# Substitutions in a minibinder against a RelE/ParE family toxin

The binder covers a mixed surface of helix, strand and loop on a type II toxin-antitoxin system RelE/ParE family toxin from Maribellus. Exposed aromatic side chains run across this surface, with charged residues at its edges. Every structure and binding outcome described here is computed, not measured.

Target sequence: MKLYVLKIHPFAESELMDARKWYNFQKENLGDEFIREVEAKLKQIISNPHRFRKIRSDVRVAVLKRFPFSVVFSIAESHVEIYSFFHHSRNPKIWKRRTK

Starting binder, 87 residues: QSIKQIKQSFIAILEVLADELGVAVAGDDELERAMKSASSEEFVRNLRRQFRRVLRKSRASRRKKRRLQREFERRARRHLRLLRRAE

In silico complex, binder last:
């Protein structure tokens, strides 16, 4: 079994921080729940990164269960590079409901 | 190092958005050239051009195209901000 080192790129880090803040603003502790699910998904990715859908030769996507996010990553020789915690486009009605 | 990683993230996001629009983004001289751009503005201009091509090729609905265009621009502005800070 090969273990991969995780490398989170700066843009992905900024996305994670912003999403956590946004969810905590929506509901107390929701941002923490989001982070816990991201951490769980990252553990799954590190343990078997090749099982996740490839959208191009080197880019893969792992979908979160409870949140409309995907982890966008690639596999290198000894590490997994996390490019983005990609927010899926959502129905505008959902966004308007939360901001009001 | 950080500049390269920020650029790689934006290219990966272009691939994700193209996939959502049903268009394959082939690796070509333009993406390679974009990675070697002299400025953050030039890099983002190149990626905007690439996304416009994706929109032209896509058979997705107008509503989906407008939504993903807004999502692309939001990410483009965010990447540009990070790139400028890393320069």
């Amino acid at each position: 079994m090969k273990l991969y080192v995780l490398k989170i790129h700066p843009f992905a880090e900024s996305e994670l921080m912003d999403a956590r803040k946004w969810y905590n603003f929506q509901k107390e502790n929701l941002g923490d729940e989001f982070i816990r699910e991201v951490e769980a998904k990252l553990k799954q990715i590190i343990s078997n990164p090749h099982r996740f859908r490839k959208i191009r030769s080197d880019v893969r996507v792992a979908v979160l269960k409870r949140f409309p996010f995907s982890v966008v990553f690639s596999i290198a020789e000894s590490h997994v590079e996390i490019y983005s915690f990609f927010h899926h486009s959502r129905n505008p009605k959902i966004w308007k409901r939360r901001t009001k | 190092q950080s500049i390269k990683q920020i650029k790689q993230s934006f290219i990966a996001i272009l691939e994700v958005l193209a996939d959502e629009l049903g268009v394959a983004v082939a690796g070509d001289d333009e993406l390679e050239r974009a990675m070697k751009s002299a400025s953050s503005e030039e890099f983002v201009r190149n990626l905007r051009r690439q996304f416009r091509r994706v929109l032209r090729k896509s058979r997705a609905s107008r509503r989906k195209k407008r939504r993903l265009q807004r999502e692309f621009e939001r990410r483009a502005r965010r990447h540009l901000r990070l790139l400028r800070r890393a320069e």

The binder's first helix lies across the target's His9, Pro10, Phe11, Tyr83 and Phe86, reaching Arg53 and Arg56 at its far end. Its fourth helix shares the target's Phe11 and Phe86 and also meets Ser14 and Asp18. Each round alters the working design, the best binder so far, and is compared with it.

## Round 1: Gln8→Glu, Ala12→Gly, Glu20→Lys, Gly27→Ser

With these four substitutions, computed binding drops sharply, and the binder has no reliable placement. Its Gln8 and Ala12 originally rest on the target's Tyr83, Glu20 lies against Phe86, and Gly27 grazes Arg56. Glycine removes a packing methyl group and tends to loosen helices, but any of the changes could be responsible.

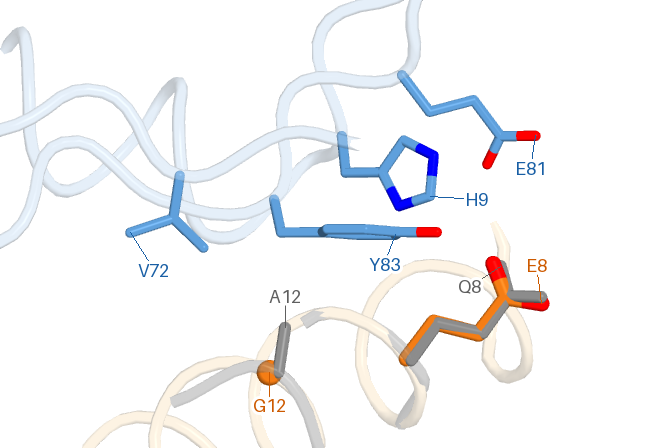
Gln8→Glu and Ala12→Gly, overlaid on the earlier pose near target His9 and Tyr83, with old side chains gray, new ones orange and target residues blue. These views use one predicted model apiece and draw its polar contacts as dashes; the description keeps to bonds found in a majority of the models.

## Round 2: Gln5→Leu

Leucine at position 5 brings a large predicted loss. The binder's Gln5 sits against the target's His9 and Pro10 and hydrogen-bonds to His9 through its backbone. Leucine could in principle keep that bond, yet the complex becomes uncertain, suggesting that glutamine's polar side chain suits this edge better.

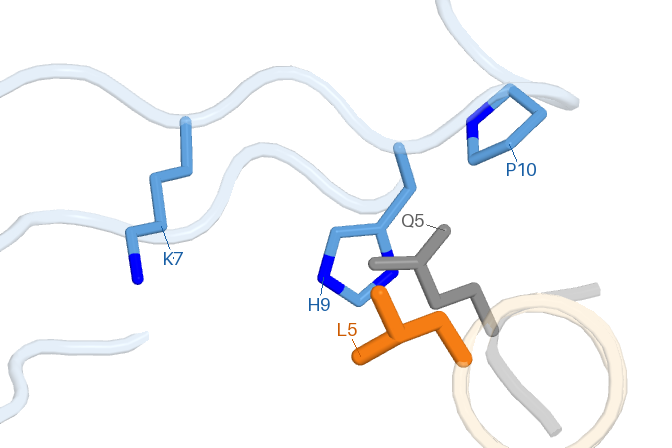
Gln5→Leu beside target Lys7, His9 and Pro10.

## Round 3: Asp19→Asn

This variant is predicted to bind far more weakly. In the first helix, Asp19 forms a salt bridge with the target's Arg53 and leans on Ile55. Asparagine has nearly the same shape but no charge, so the lack of a dependable pose suggests that the salt bridge helps hold the helix in place.

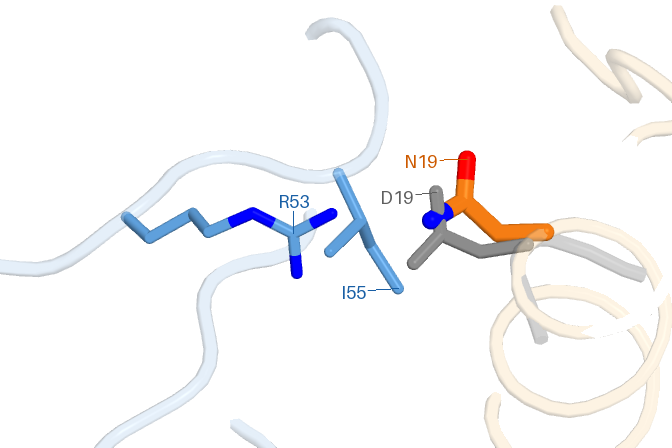
Asp19→Asn, overlaid on the earlier pose, with target Arg53 and Ile55.

## Round 4: Ser9→Asn

The modelled interface deteriorates greatly with Ser9→Asn, leaving the binder's position unresolved. Its Ser9 fits against the target's Phe11 and Tyr83 and hydrogen-bonds to the Tyr83 backbone. Asparagine can also form hydrogen bonds, but is probably too bulky for this space.

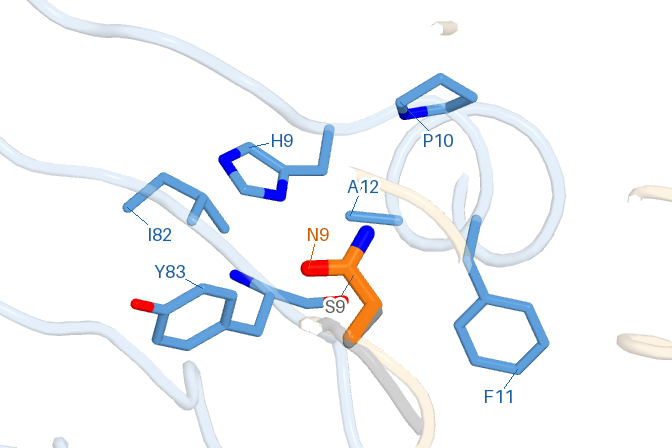
Ser9→Asn, overlaid on the earlier pose, among target His9, Phe11 and Tyr83.

## Round 5: Asp19→Met

Methionine at position 19 sends computed binding steeply down, with no trustworthy pose. A greasy side chain might suit the target's Ile55, but it cannot pair with Arg53. As with asparagine, the missing negative charge is a likely cause.

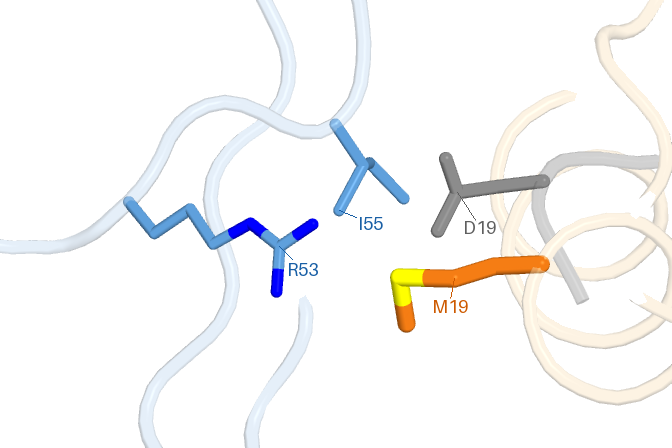
Asp19→Met next to target Arg53 and Ile55.

## Round 6: Glu20→Gln, Gly27→Val, Glu71→Thr, Arg78→Phe

Together these give a large predicted loss and no settled complex. Arg78, in the fourth helix, normally lies across the target's Phe11 and Glu15, hydrogen-bonds to Ser14 and forms a salt bridge with Asp18. Phenylalanine cannot supply those polar interactions. That makes it a suspect, although the other substitutions, near the target's Phe86, Arg56 and Ser89, may contribute.

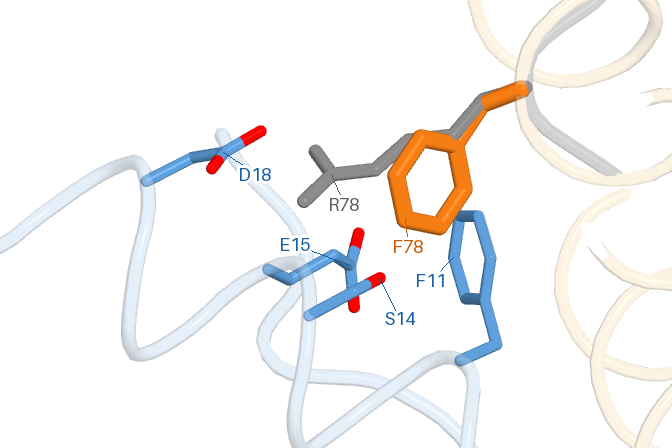
Arg78→Phe, overlaid on the earlier pose, facing target Phe11, Ser14, Glu15 and Asp18.

## Round 7: Ser9→Thr

With threonine at position 9, computed binding goes down and the pose is again uncertain. Threonine keeps the hydroxyl that serine offers to the target's Tyr83 backbone, adding only a methyl group. Taken with the asparagine result, this suggests very little spare room beside the target's Phe11 and Tyr83.

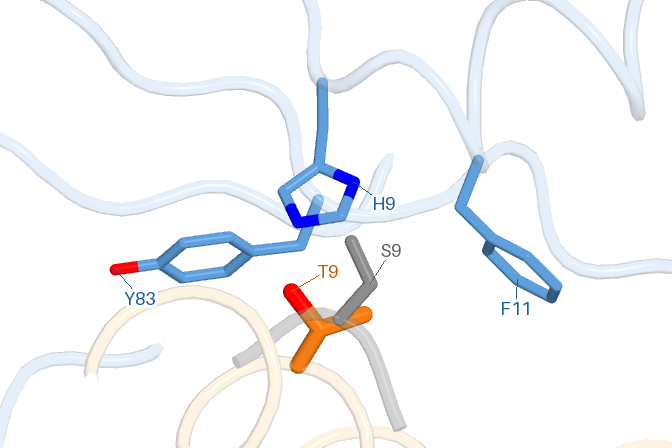
Ser9→Thr with target His9, Phe11 and Tyr83.

## Round 8: Ala24→Arg

Ala24→Arg yields a predicted gain. Neither side chain at this loop position touches the target consistently, but Asp28, in the binder's second helix, now forms a salt bridge with the target's Arg56. The effect may be indirect, through the shape of the loop, though the contacts do not show how. Arg24 joins the working design.

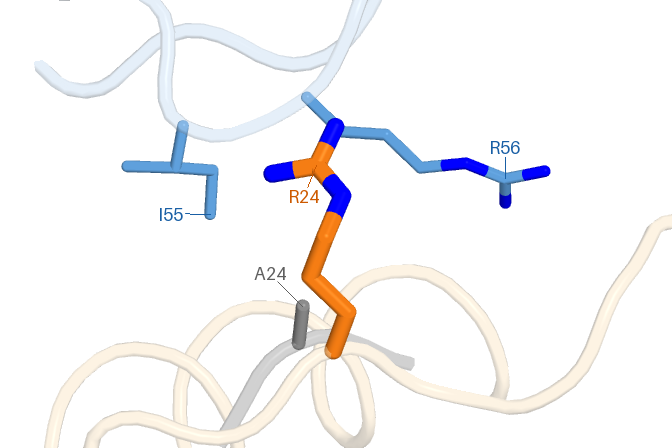
Ala24→Arg near target Ile55 and Arg56.

## Round 9: Ile13→Ala, Leu17→Ala, Asp19→Glu, Glu71→Arg

The modelled interface deteriorates severely under this combination, and no reliable pose emerges. The binder's Ile13 covers the target's Phe11, Ser84 and Phe86, with Leu17 also on Phe86, so the alanines remove much hydrophobic bulk. Glu19 keeps its charge on a longer side chain, while Arg71 reverses a charge near the target's Ser89. Their separate effects are unknown.

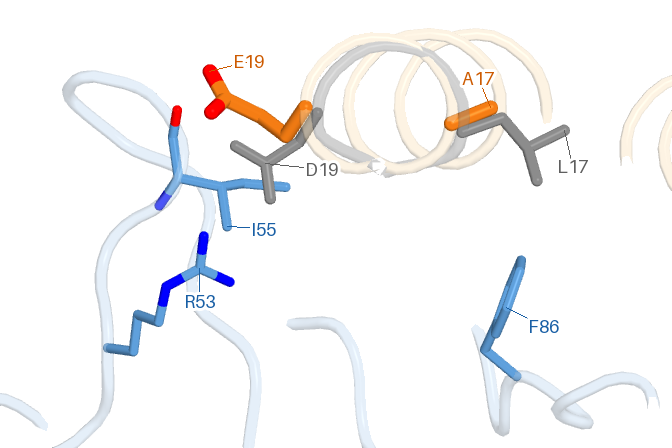
Asp19→Glu and Leu17→Ala, overlaid on the earlier pose, with target Arg53, Ile55 and Phe86.

## Round 10: Ile6→Trp

The Trp6 variant is predicted to bind more weakly. Ile6, early in the first helix, rests on the target's Pro10, and tryptophan keeps that contact while also reaching Phe11. The contacts do not explain the loss, but they show that touching more of the target need not help.

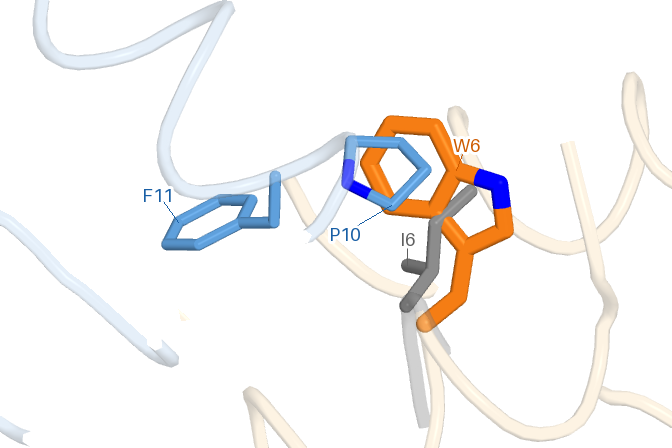
Ile6→Trp against target Pro10 and Phe11.

## Round 11: Gln5→Ser, Gln8→Leu, Ser9→Trp, Arg75→His

Computed binding falls a long way, and the binder cannot be placed with confidence. Tryptophan seems a poor fit at position 9, where even threonine is unfavorable. However, the set also replaces both glutamines on the target's His9 and shortens Arg75, which lies on the target's Phe86 and hydrogen-bonds to the His87 backbone. The blame cannot be assigned to one change.

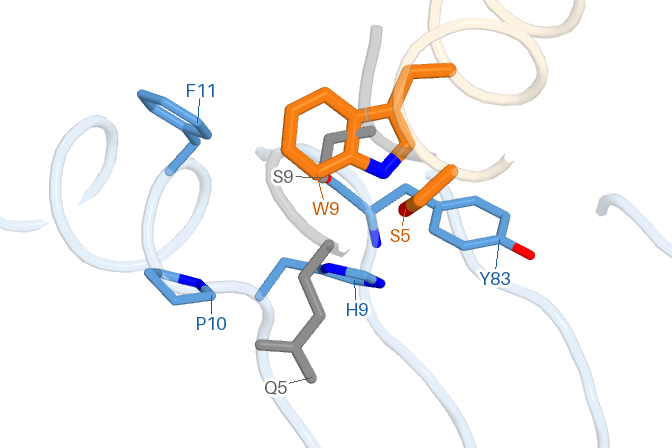
Ser9→Trp and Gln5→Ser near target His9, Pro10, Phe11 and Tyr83.

## Round 12: Val16→Ile

Isoleucine at position 16 produces a large predicted loss. The binder's Val16 nestles among the target's Ile55, Val72 and Phe86. Isoleucine is similarly hydrophobic and branched, only one carbon larger, yet it leaves no credible pose. The pocket is probably already full with valine.

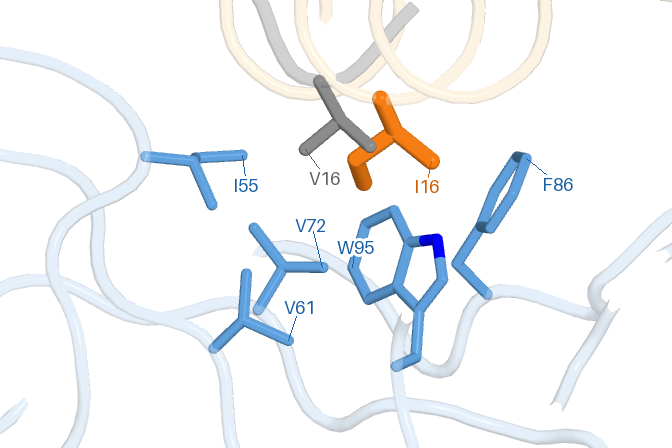
Val16→Ile among target Ile55, Val61, Val72, Phe86 and Trp95.

## Round 13: Glu15→Leu, Glu20→Tyr, Ala26→Ser, Arg62→Ser

This variant is predicted to bind much more tightly. Glu20 only brushes the target's Phe86 and His88, whereas Tyr20 settles against Trp95, which the binder's Leu17 and Leu68 now reach too. Leu15 gives up a salt bridge with the target's Arg56 but still lies along it, and the binder's Val25 makes a backbone hydrogen bond to that arginine.

Ser26 just grazes the target's Arg56, and position 62 has no lasting contact before or after. The hydrophobic cluster around the target's Trp95 is a plausible source of the gain, though no substitution is tested alone here. All four pass into the working design.

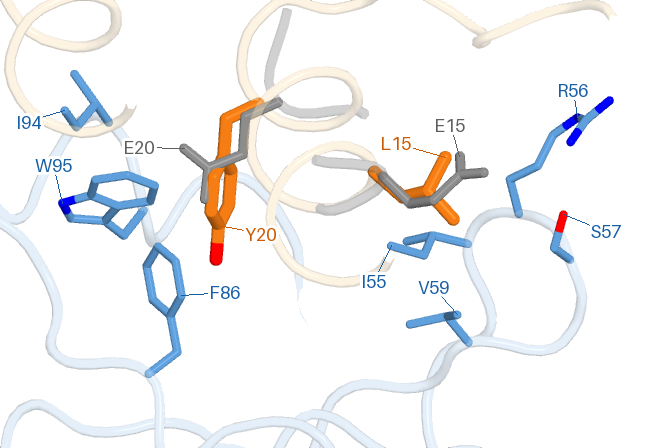
Glu15→Leu and Glu20→Tyr with target Arg56, Phe86, Ile94 and Trp95.

## Round 14: Tyr20→Phe

Computed binding goes down when Tyr20 becomes phenylalanine. Without its hydroxyl, the ring lies on the target's Phe86 instead of Trp95. The binder's Leu17 and Leu68 also lose Trp95, and Val25 loses its hydrogen bond to the target's Arg56. Tyrosine appears to help organize this region, although no hydrogen bond from its hydroxyl to the target is evident.

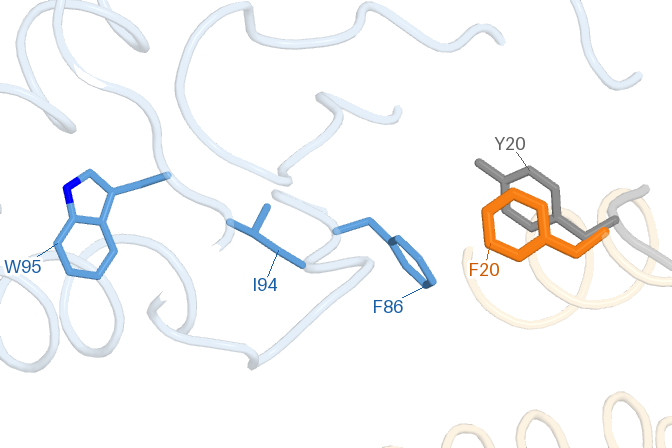
Tyr20→Phe beside target Phe86, Ile94 and Trp95.

## Round 15: Ser26→Ala, Asp28→Glu, Lys64→Glu, Arg78→Gln

The result is a large predicted loss, with a shifted pose. Gln78 keeps contact with the target's Phe11 but loses the bonds to Ser14 and Asp18. Glu28 no longer forms a salt bridge with the target's Arg56, Glu64 leaves Ile94, and Ala26 grazes Arg56 much as serine does.

The binder's Gln5 and Ile6 also come away from the target's Pro10. New contacts, including a salt bridge from the binder's Arg75 to the target's Glu15, do not compensate. Weakening several anchors at once probably lets the binder slide.

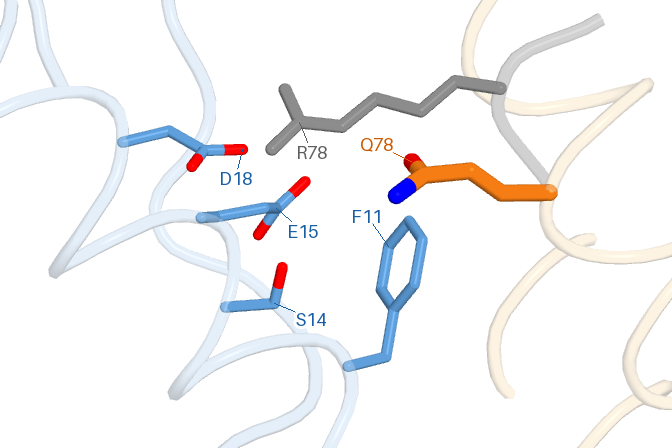
Arg78→Gln facing target Phe11, Ser14, Glu15 and Asp18.

## Round 16: Leu17→Trp, Asp19→Gly, Lys64→Glu, Glu71→Lys

Here the modelled interface deteriorates drastically, with no dependable pose. In the working design, Leu17 touches the target's Phe86 and Trp95, Lys64 lies on Ile94, and Glu71 lies on Trp95. A larger side chain and reversed charges could disturb that cluster. Gly19 also removes the partner of the target's Arg53, so several causes are possible.

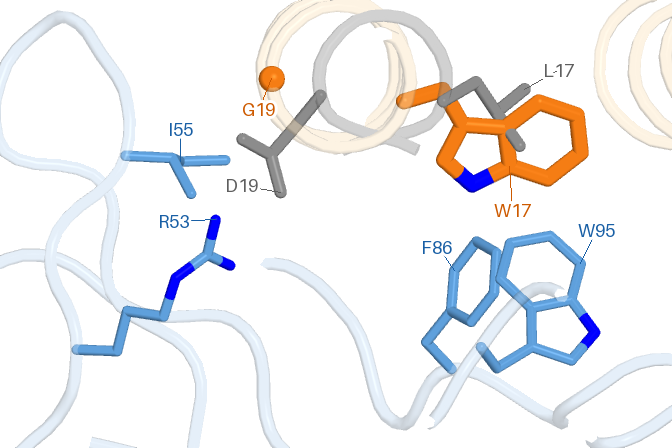
Asp19→Gly and Leu17→Trp, overlaid on the earlier pose, with target Arg53, Ile55, Phe86 and Trp95.

## Round 17: Ile13→Val, Asp19→Val, Asp28→Ile, Arg75→Lys

These substitutions leave a binder that is predicted to bind far more weakly and has no clear placement. Val19 and Ile28 remove the acids paired with the target's Arg53 and Arg56. Val13 and Lys75 trim side chains that lie on the target's Phe86. The earlier single substitutions make position 19 a likely contributor, without clearing the others.

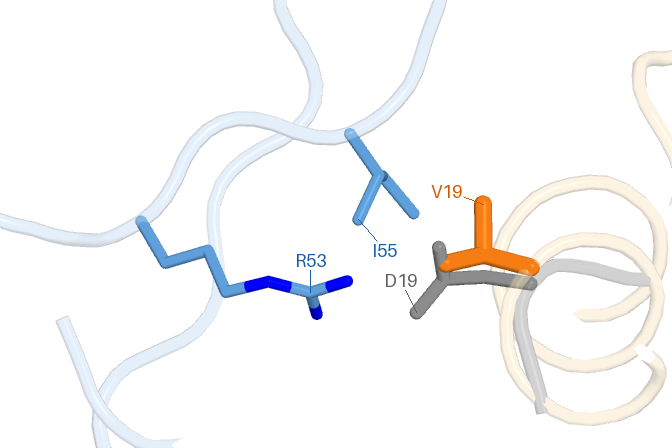
Asp19→Val, overlaid on the earlier pose, beside target Arg53 and Ile55.

## Round 18: Gln5→Glu

Glutamate at position 5 gives a predicted loss. It preserves glutamine's contacts with the target's His9 and Pro10 and adds a salt bridge to Lys7. Across the interface, however, the binder's Leu17 and Leu68 lose touch with the target's Trp95. That may outweigh the new charge pair, though the contacts leave the link between these sites unexplained.

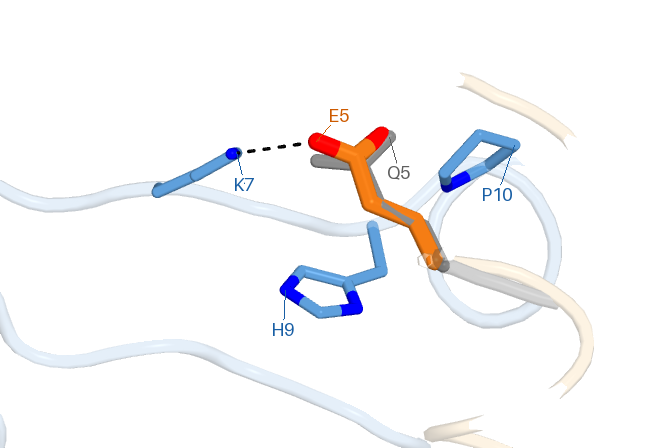
Gln5→Glu with target Lys7, His9 and Pro10.

## Round 19: Gln5→Glu, Ile13→Ser, Leu15→Pro, Tyr20→Phe

Computed binding goes down sharply, and the binder adopts a different pose. Glu5 moves to the target's Phe11, Ser13 hydrogen-bonds to Asp18 and Trp22, Pro15 meets His87 and Arg90, and Phe20 lands by Trp22 and Tyr23. Serine removes central hydrophobic packing, and proline tends to break helices. Both could add to the losses already seen for Glu5 and Phe20 alone.

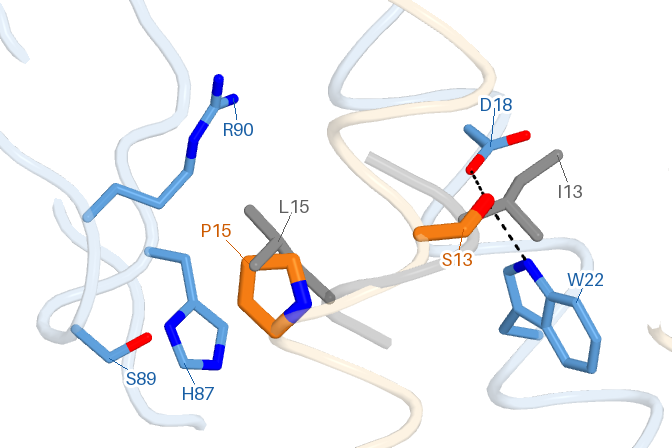
Ile13→Ser and Leu15→Pro, with the old binder overlaid on the new pose, near target Asp18, Trp22, His87 and Arg90.

## The final design

The best design overall comes from round 13 and carries Glu15→Leu, Glu20→Tyr, Ala24→Arg, Ala26→Ser and Arg62→Ser. It is predicted to bind much more tightly than the starting binder, and its interface is modelled with confidence.

Final sequence: QSIKQIKQSFIAILLVLADYLGVRVSGDDELERAMKSASSEEFVRNLRRQFRRVLRKSRASSRKKRRLQREFERRARRHLRLLRRAE

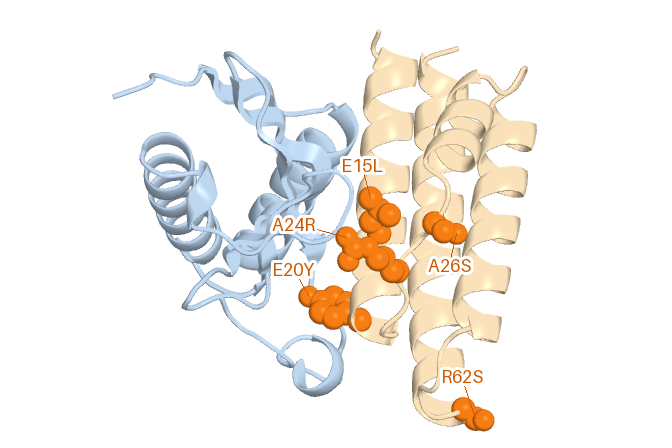
The whole final complex, with the target pale blue, the binder pale orange and the side chains that differ from the start as orange spheres.

## What this target wants from a binder

The predictions favor a closely fitted first helix. Small Ser9 suits the space by the target's Phe11 and Tyr83, and Val16 suits the pocket formed by Ile55, Val72 and Phe86. The binder's Ile13 and Leu17 add hydrophobic cover on Phe86, while Tyr20, Leu17 and Leu68 gather around the target's Trp95. At the helix's start, Gln5 and Ile6 are preferred over the alternatives tried.

At the edges, the models favor Asp19 opposite the target's Arg53. The final design also pairs Asp28 with the target's Arg56, Arg78 with Ser14 and Asp18, and Arg75 with the His87 backbone, though these binder positions change only in combinations. Arg24 is favored despite lying near the like charge of the target's Arg56.

The predictions argue against enlarging positions 9 or 16, neutralizing position 19, or removing the hydroxyl of Tyr20. An added contact is worth judging across the whole interface, since a new salt bridge or a larger ring can still accompany a predicted loss.